Antibody Fv designs against a Pectobacterium Imm53 family immunity protein

Target sequence: MNNEILLYLQSWYLSKCNGEWEHHHGIDISTIDNPGWKVVLTGENGRRSIEMNNDLDESDWVVIKANDGEFKAYGDPEKLNFIFEKLKEWLD

Starting heavy and light chains, each numbered sequentially: VH: EVQLLESGGGLVQPGGSLRLSCAASGFTSFNYNMSWVRQAPGKGLEWVSAINGGRGSTYYADSVKGRFTISRDNSKNTLYLQMNSLRAEDTAVYYCAKEYNLKTYWGQGTLVTVSS VL: DIQMTQSPSSLSASVGDRVTITCRASQSIGDDLNWYQQKPGKAPKLLIYAMDIQNSGVPSRFSGSGSGTDFTLTISSLQPEDFATYYCQQYYKSGRLTFGQGTKVEIK

Structure prediction before any mutation:
Amino acid sequence: MNNEILLYLQSWYLSKCNGEWEHHHGIDISTIDNPGWKVVLTGENGRRSIEMNNDLDESDWVVIKANDGEFKAYGDPEKLNFIFEKLKEWLD
Amino acid sequence: EVQLLESGGGLVQPGGSLRLSCAASGFTSFNYNMSWVRQAPGKGLEWVSAINGGRGSTYYADSVKGRFTISRDNSKNTLYLQMNSLRAEDTAVYYCAKEYNLKTYWGQGTLVTVSS
Amino acid sequence: DIQMTQSPSSLSASVGDRVTITCRASQSIGDDLNWYQQKPGKAPKLLIYAMDIQNSGVPSRFSGSGSGTDFTLTISSLQPEDFATYYCQQYYKSGRLTFGQGTKVEIK
Repeated sequence: MNNEILLYLQSWYLSKCNGEWEHHHGIDISTIDNPGWKVVLTGENGRRSIEMNNDLDESDWVVIKANDGEFKAYGDPEKLNFIFEKLKEWLD
Repeated sequence: EVQLLESGGGLVQPGGSLRLSCAASGFTSFNYNMSWVRQAPGKGLEWVSAINGGRGSTYYADSVKGRFTISRDNSKNTLYLQMNSLRAEDTAVYYCAKEYNLKTYWGQGTLVTVSS
Repeated sequence: DIQMTQSPSSLSASVGDRVTITCRASQSIGDDLNWYQQKPGKAPKLLIYAMDIQNSGVPSRFSGSGSGTDFTLTISSLQPEDFATYYCQQYYKSGRLTFGQGTKVEIK
């Protein structure tokens, strides 16, 4: 994962913090026992929709459901960077 | 195509034993969580037992603990349920289930009837 | 164990009605919740996974929502083929699969 995406997300988070928003919203990044990654971001509005369900096989899969306010993505263990690139696209 | 094929069901006397098998196909790895779920005639779905991916930790519902043993053979992509000391209340259709890419896949079930 | 409490146990509805079914977990399970449809004599069919993601081939009238402990399945316009029993099911860690007791949706 390159530093550009990490710094982008850090700047985004800082820009959202106002004393109230961060008590209800943010980004959660975790591993799941399926195995893989889960990335959820809440607290946006007016964003474009992204829907992706690419299930090529057990070791190559990703699911993204994003609407105007929430980004939710799951992927196999090698999909973290791909998910973050899609998250950046959604936040742009 | 993902498939789960249960076998080994049948008619058995109370106190008897059966071993159920569930063959999985359409998967390249067997490191996913797998489970047995049963449904008695006219009743809802009841979780029976599970085995975790990876380390293979096992879990049992209180109603079967000490009588049933879940196991798997990763080289054959097969899940087993050894059922001992069977009781009339164990009569049900037994389904195997596998988690794969967040989804749970089900077999078609095998009927176990425990009757005198 | 995580207990799942489903409501109502049954309901009667007409074709075209909006139907809602609720499910409550005894502890937070995030969005690790599935919804199933089951017709007599058949295996359960996965409708919704991860709380709000539709399974392939499932009509758009089925939707899921909720968070943490409280979850809802909505059928926006009930069709004749939707008369069935519906189950919620959690899969929060450890491979356990605990179910709600089911909701039977019948023709009014």

All structures and binding outcomes here are computed predictions, not measurements.

Round 1. Mutant heavy Y32N, heavy Y105F and light D52E; predicted target binding is roughly preserved. Heavy position 32 trades packing on target N34 and E58, and a hydrogen bond to the E58 backbone, for one to the N34 backbone. Heavy F105 gives up only a marginal contact with target D55. Light E52 keeps the salt bridge to target K72, which suggests that either acid can serve there. The starting design remains the running best.

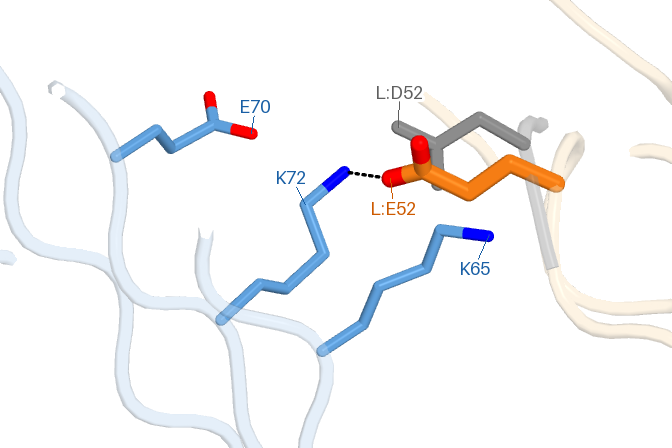
Light D52E beside target K65, E70 and K72, with the old side chain gray, the new one orange and target residues blue. Only one of the repeated predictions is pictured each time, with dashes for its possible hydrogen bonds; the text goes by what most predictions agree on, which may be fewer bonds.

Round 2. Evaluated heavy S29R and heavy N33T, both in CDR-H1. This binder is predicted to bind more strongly than the running best. Heavy R29 keeps the serine's backbone hydrogen bond to target E58, packs against that residue and adds a hydrogen bond to target S59. Heavy T33 loses the hydrogen bond to target D33. A long, positive side chain plausibly suits this acidic loop, though neither mutation is tested alone. Both carry forward.

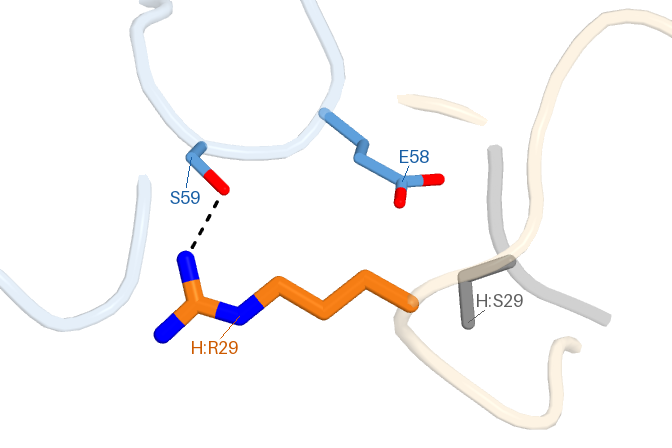
Heavy S29R with target E58 and S59.

Round 3. Predicted affinity for the heavy F30W, heavy Y32L and light D52A variant goes down sharply. In the running best, heavy F30 rests on target P35, heavy Y32 hydrogen-bonds to target E58, and light D52 pairs with target K72. Alanine cannot form that salt bridge, but the variant has no reliable pose from which to trace the cause. The mutations are dropped.

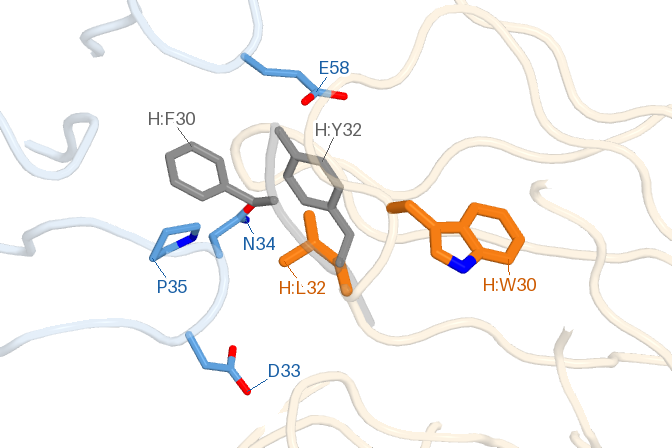
Heavy Y32L and F30W near target D33, N34, P35 and E58.

Round 4. Binding of this binder to the target, given heavy Y100R in CDR-H3, is predicted to rise. The tyrosine packs on target E58 and hydrogen-bonds to its backbone. Arginine keeps the packing and forms salt bridges with target D55 and E58, while heavy K103 loses its own bridge to D55. The gain belongs to this lone mutation, probably because arginine's broad, charged tip can engage both acids. It joins the running best.

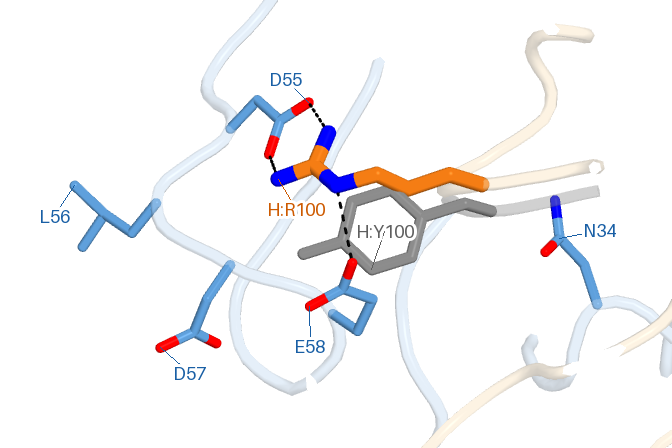
Heavy Y100R among target N34, D55, L56, D57 and E58.

Round 5. Mutant heavy N31G, heavy R100I and light D32Y; predicted target binding is greatly diminished. Heavy I100 cannot make the arginine's salt bridges and only grazes target N34 and E58. Heavy G31 loses the asparagine's packing and hydrogen bond at target N34, while light Y32 adds just faint contact with target I32 and K38. Either heavy mutation could account for the loss. None is kept.

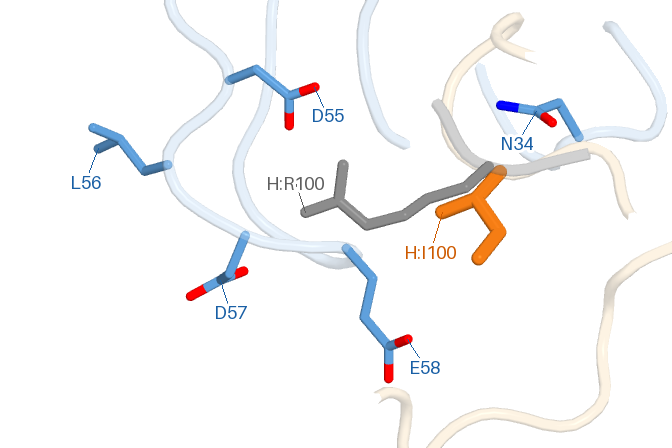
Heavy R100I with target N34, D55, D57 and E58.

Round 6. Evaluated heavy T33V and light Y49V. This binder is expected to bind much more weakly than the running best. Light Y49, a framework residue, hydrogen-bonds to target N53, whereas the short, nonpolar valine makes no lasting contact. Heavy V33 gains packing on target D33 but offers its charge no partner. The pose moves, and heavy N101 loses hydrogen bonds to target D55 and the D57 backbone. Both mutations are discarded.

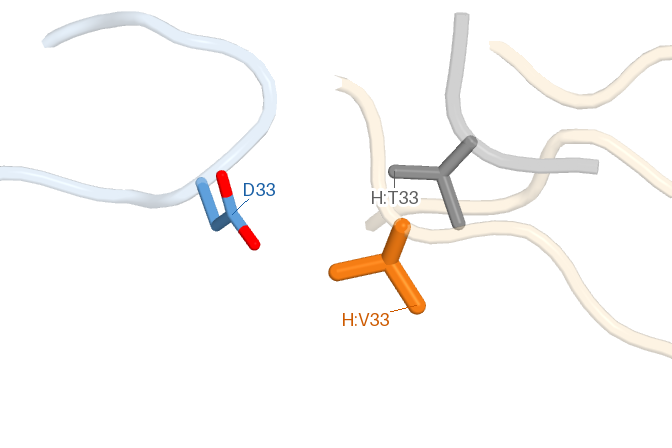
Heavy T33V next to target D33.

Round 7. Predicted affinity for the heavy T28L and heavy R100F variant goes down steeply. Both new side chains pack on target E58, but heavy L28 lacks the threonine's side-chain hydrogen bond to it, and heavy F100 lacks the salt bridges to target D55 and E58. Packing alone seems a poor substitute for polar partners at this acidic patch. The running best is unchanged.

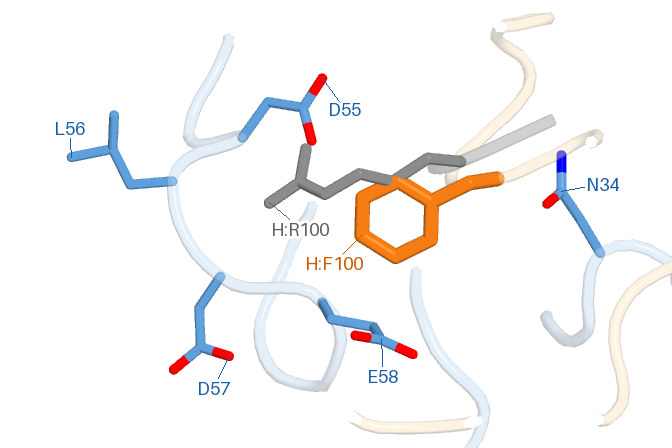
Heavy R100F facing target N34, D55, D57 and E58.

Round 8. With heavy F30N, heavy L102F and light A50H, modelled binding to the target drops far below the running best. Beforehand, heavy F30 packs on target E58, heavy L102 on target W61 and Y74, and light A50 on the same Y74. Two larger rings might crowd that aromatic surface, but no dependable pose emerges to check this. The variant is set aside.

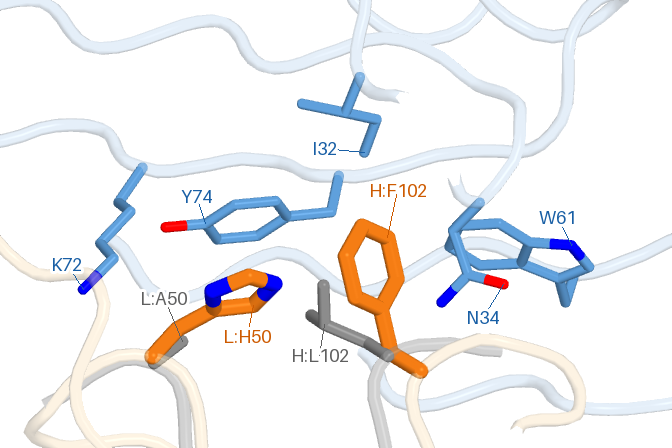
Heavy L102F and light A50H around target I32, N34, W61, K72 and Y74.

Round 9. Mutant heavy Y32L; predicted target binding is about preserved. The tyrosine has no stable target contact in the running best, and leucine only brushes target N34, P35 and E58. The position appears tolerant, which points to the other mutations, or the combination, as the trouble in round 3. The running best keeps its tyrosine.

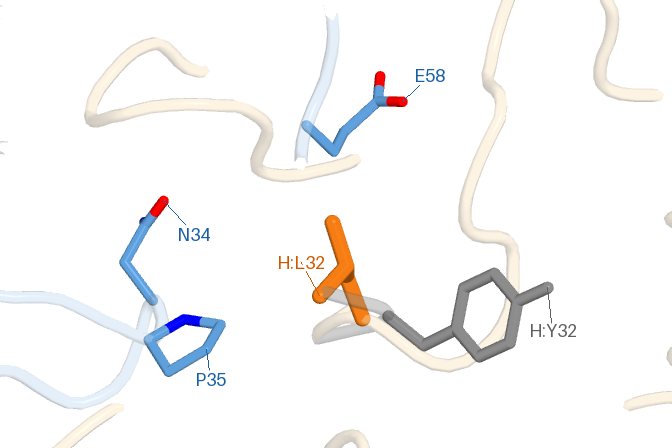
Heavy Y32L near target N34, P35 and E58.

Round 10. Evaluated heavy F30M, heavy K103I and light D32N. This binder is predicted to bind far more weakly than the running best. Of the original residues, only heavy F30 holds a consistent contact, against target E58. The variant settles into no trustworthy pose, so its contacts cannot explain the size of the loss. Nothing carries forward.

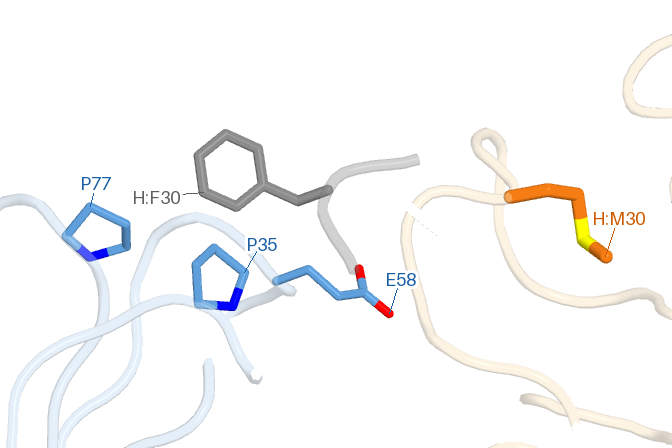
Heavy F30M with target P35, E58 and P77, the variant overlaid on the earlier design's pose.

Round 11. Predicted affinity for the heavy Y32L, light K93N and light S94K variant goes up. In CDR-L3, light K94 packs on target D33 in place of the serine's hydrogen bond, while light position 93 has no firm contact before or after. Heavy L32 skims target N34, and heavy E99 gains a hydrogen bond to it. Since heavy Y32L alone changes little, the light mutations probably contribute, perhaps by bringing positive charge near target D33, although no salt bridge appears. This becomes the running best.

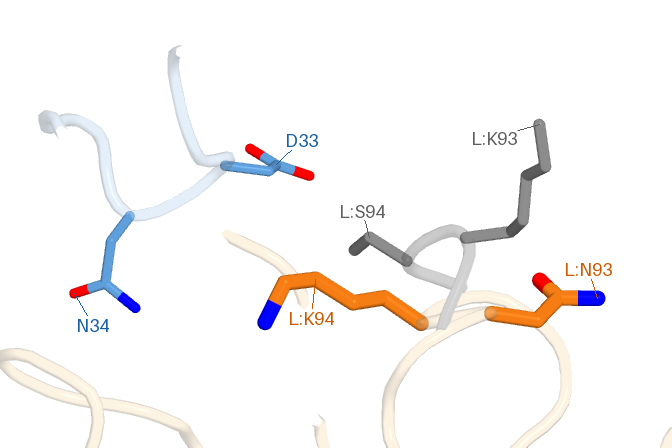
Light S94K and K93N near target D33 and N34.

Round 12. Given heavy N101D, heavy L102I and light D31Y, computed binding to the target drops. Heavy D101 keeps the hydrogen bond to target W61 but loses those to target D55 and the D57 backbone, and puts a negative charge beside D55. Heavy I102 still packs on target W61 and Y74. Light Y31 exchanges salt bridges with target K38 and K72 for packing on target V40, E70 and K72 and a hydrogen bond to E70. Poorer charge matching on both chains is a likely cause. The mutations are not retained.

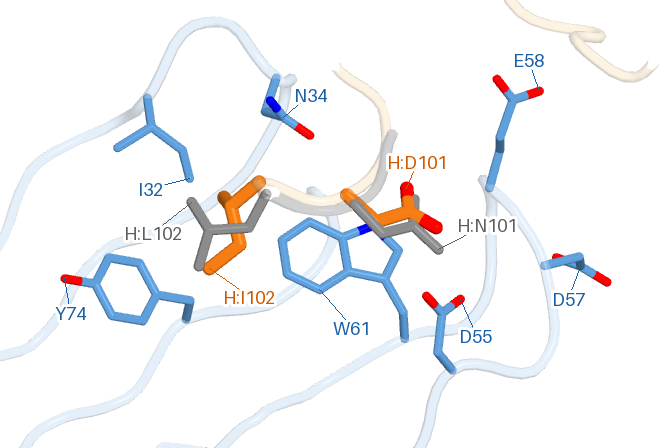
Heavy N101D and L102I with target N34, D55, D57, E58, W61 and Y74.

Round 13. Mutant heavy N101I, light Y49S and light K94Q; predicted target binding is severely diminished. The pose shifts, and heavy I101 lies against target I32 and Y74, without the asparagine's hydrogen bonds to target D55, D57 and W61. Light S49 loses the bond to target N53, and light Q94 leaves target D33. With so much lost together, no single mutation can be blamed. The running best stands.

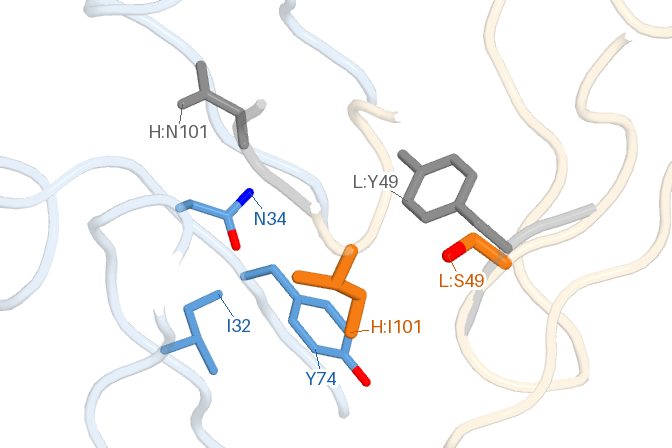
Heavy N101I and light Y49S with target I32, N34 and Y74, the old binder overlaid on the new pose.

Round 14. Evaluated heavy G26S, heavy F27W and light A50Q. This binder is expected to bind more weakly than the running best. Light Q50 keeps the alanine's contacts with target K72 and Y74 and adds a hydrogen bond to Y74. Heavy positions 26 and 27 lose their slight contact with target E58, and neighboring heavy T28 and R29 lose backbone hydrogen bonds to it. A disturbed CDR-H1 may outweigh the new bond. None is adopted.

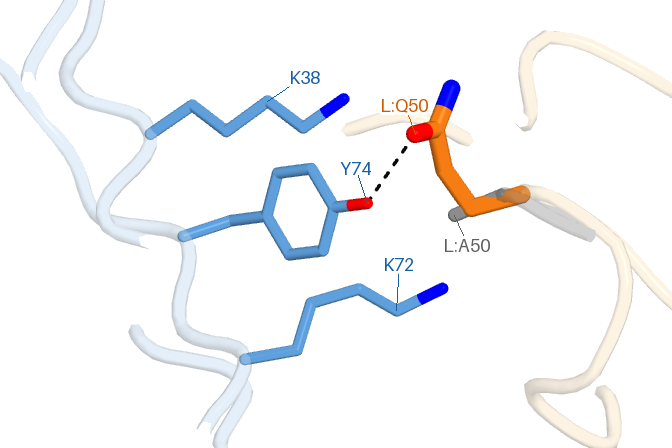
Light A50Q beside target K38, K72 and Y74.

Round 15. Predicted affinity for the heavy E99H, heavy N101Y and light D52G variant goes down by a wide margin. Heavy H99 loses the hydrogen bond to target N34, and light G52 the salt bridge to target K72. Heavy Y101 packs on target I32, N34 and Y74 and hydrogen-bonds to target K38, but abandons target D55, D57 and W61. As in round 13, a larger residue here seems unable to fill the asparagine's polar site. The variant is dropped.

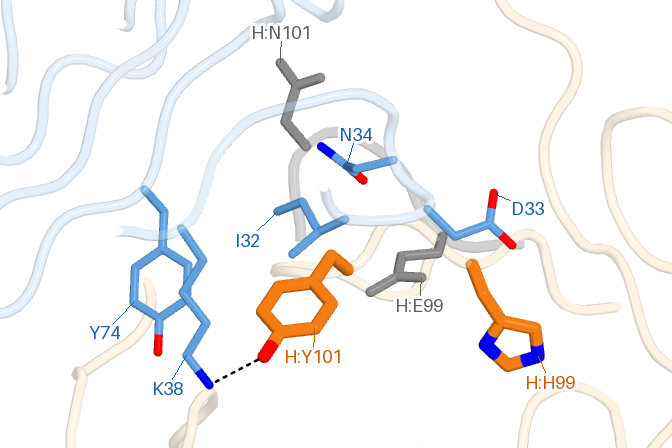
Heavy N101Y and E99H with target I32, D33, N34, K38 and Y74, the old binder overlaid on the new pose.

Round 16. Modelled binding to the target, given heavy E99H, heavy L102M and light D32Q, drops. Heavy M102 still packs on target W61 and Y74, but its backbone hydrogen bond to target N34 disappears, as does the side-chain bond from heavy position 99. Light Q32 gives up only a glancing contact with target K38. A looser hold on target N34 may explain the decline. The running best stays.

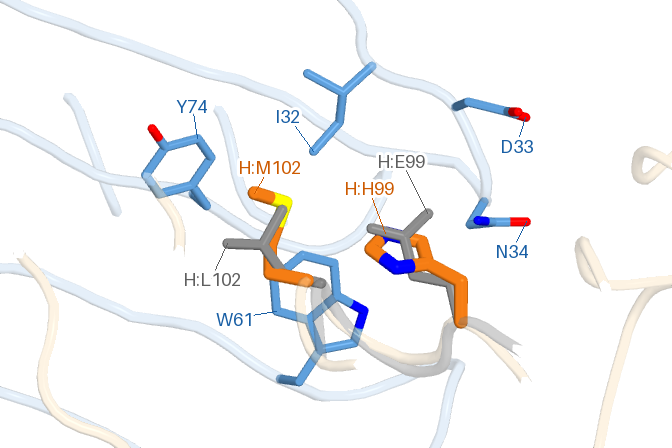
Heavy L102M and E99H near target I32, D33, N34, W61 and Y74.

The best design overall comes from round 11 and carries heavy S29R, Y32L, N33T and Y100R with light K93N and S94K. It has a confidently modelled interface and is predicted to bind far more strongly than the start.

Final sequences: VH: EVQLLESGGGLVQPGGSLRLSCAASGFTRFNLTMSWVRQAPGKGLEWVSAINGGRGSTYYADSVKGRFTISRDNSKNTLYLQMNSLRAEDTAVYYCAKERNLKTYWGQGTLVTVSS VL: DIQMTQSPSSLSASVGDRVTITCRASQSIGDDLNWYQQKPGKAPKLLIYAMDIQNSGVPSRFSGSGSGTDFTLTISSLQPEDFATYYCQQYYNKGRLTFGQGTKVEIK

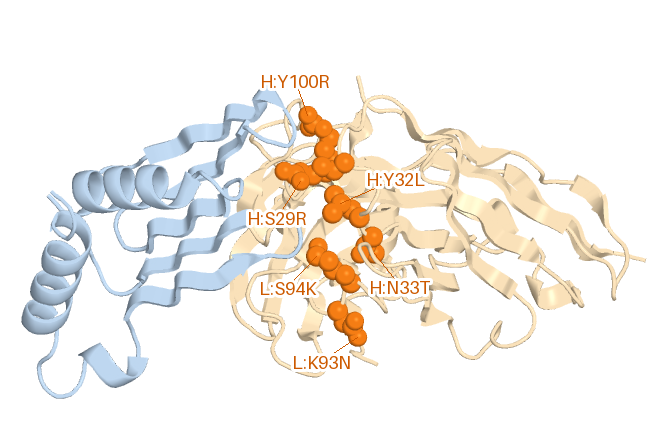
The whole final complex, with the target pale blue, the binder pale orange and side chains that differ from the start as orange spheres.

The predictions favor positive and polar side chains against target D55 and E58. Arginine at heavy 100 has the clearest support, with heavy T28 and R29 also gripping E58. The rest rests mostly on combined mutations. Heavy 101 appears to need a small, neutral amide for target D55, D57 and W61. Heavy L102 and light A50 and I53 supply aliphatic packing around target W61, V63 and Y74, while heavy E99 and the heavy L102 backbone hold target N34. Acids at light 31 and 52 suit target K38 and K72, light Y49 reaches target N53, and light K94 sits against target D33.

The predictions argue against hydrophobic replacements at heavy 100 or 101, an acid beside target D55, a shorter residue at light 49, and removing the acids that face the target's lysines. Heavy F30 is also best left alone, since every variant that changes it lacks a reliable pose, though always alongside other mutations.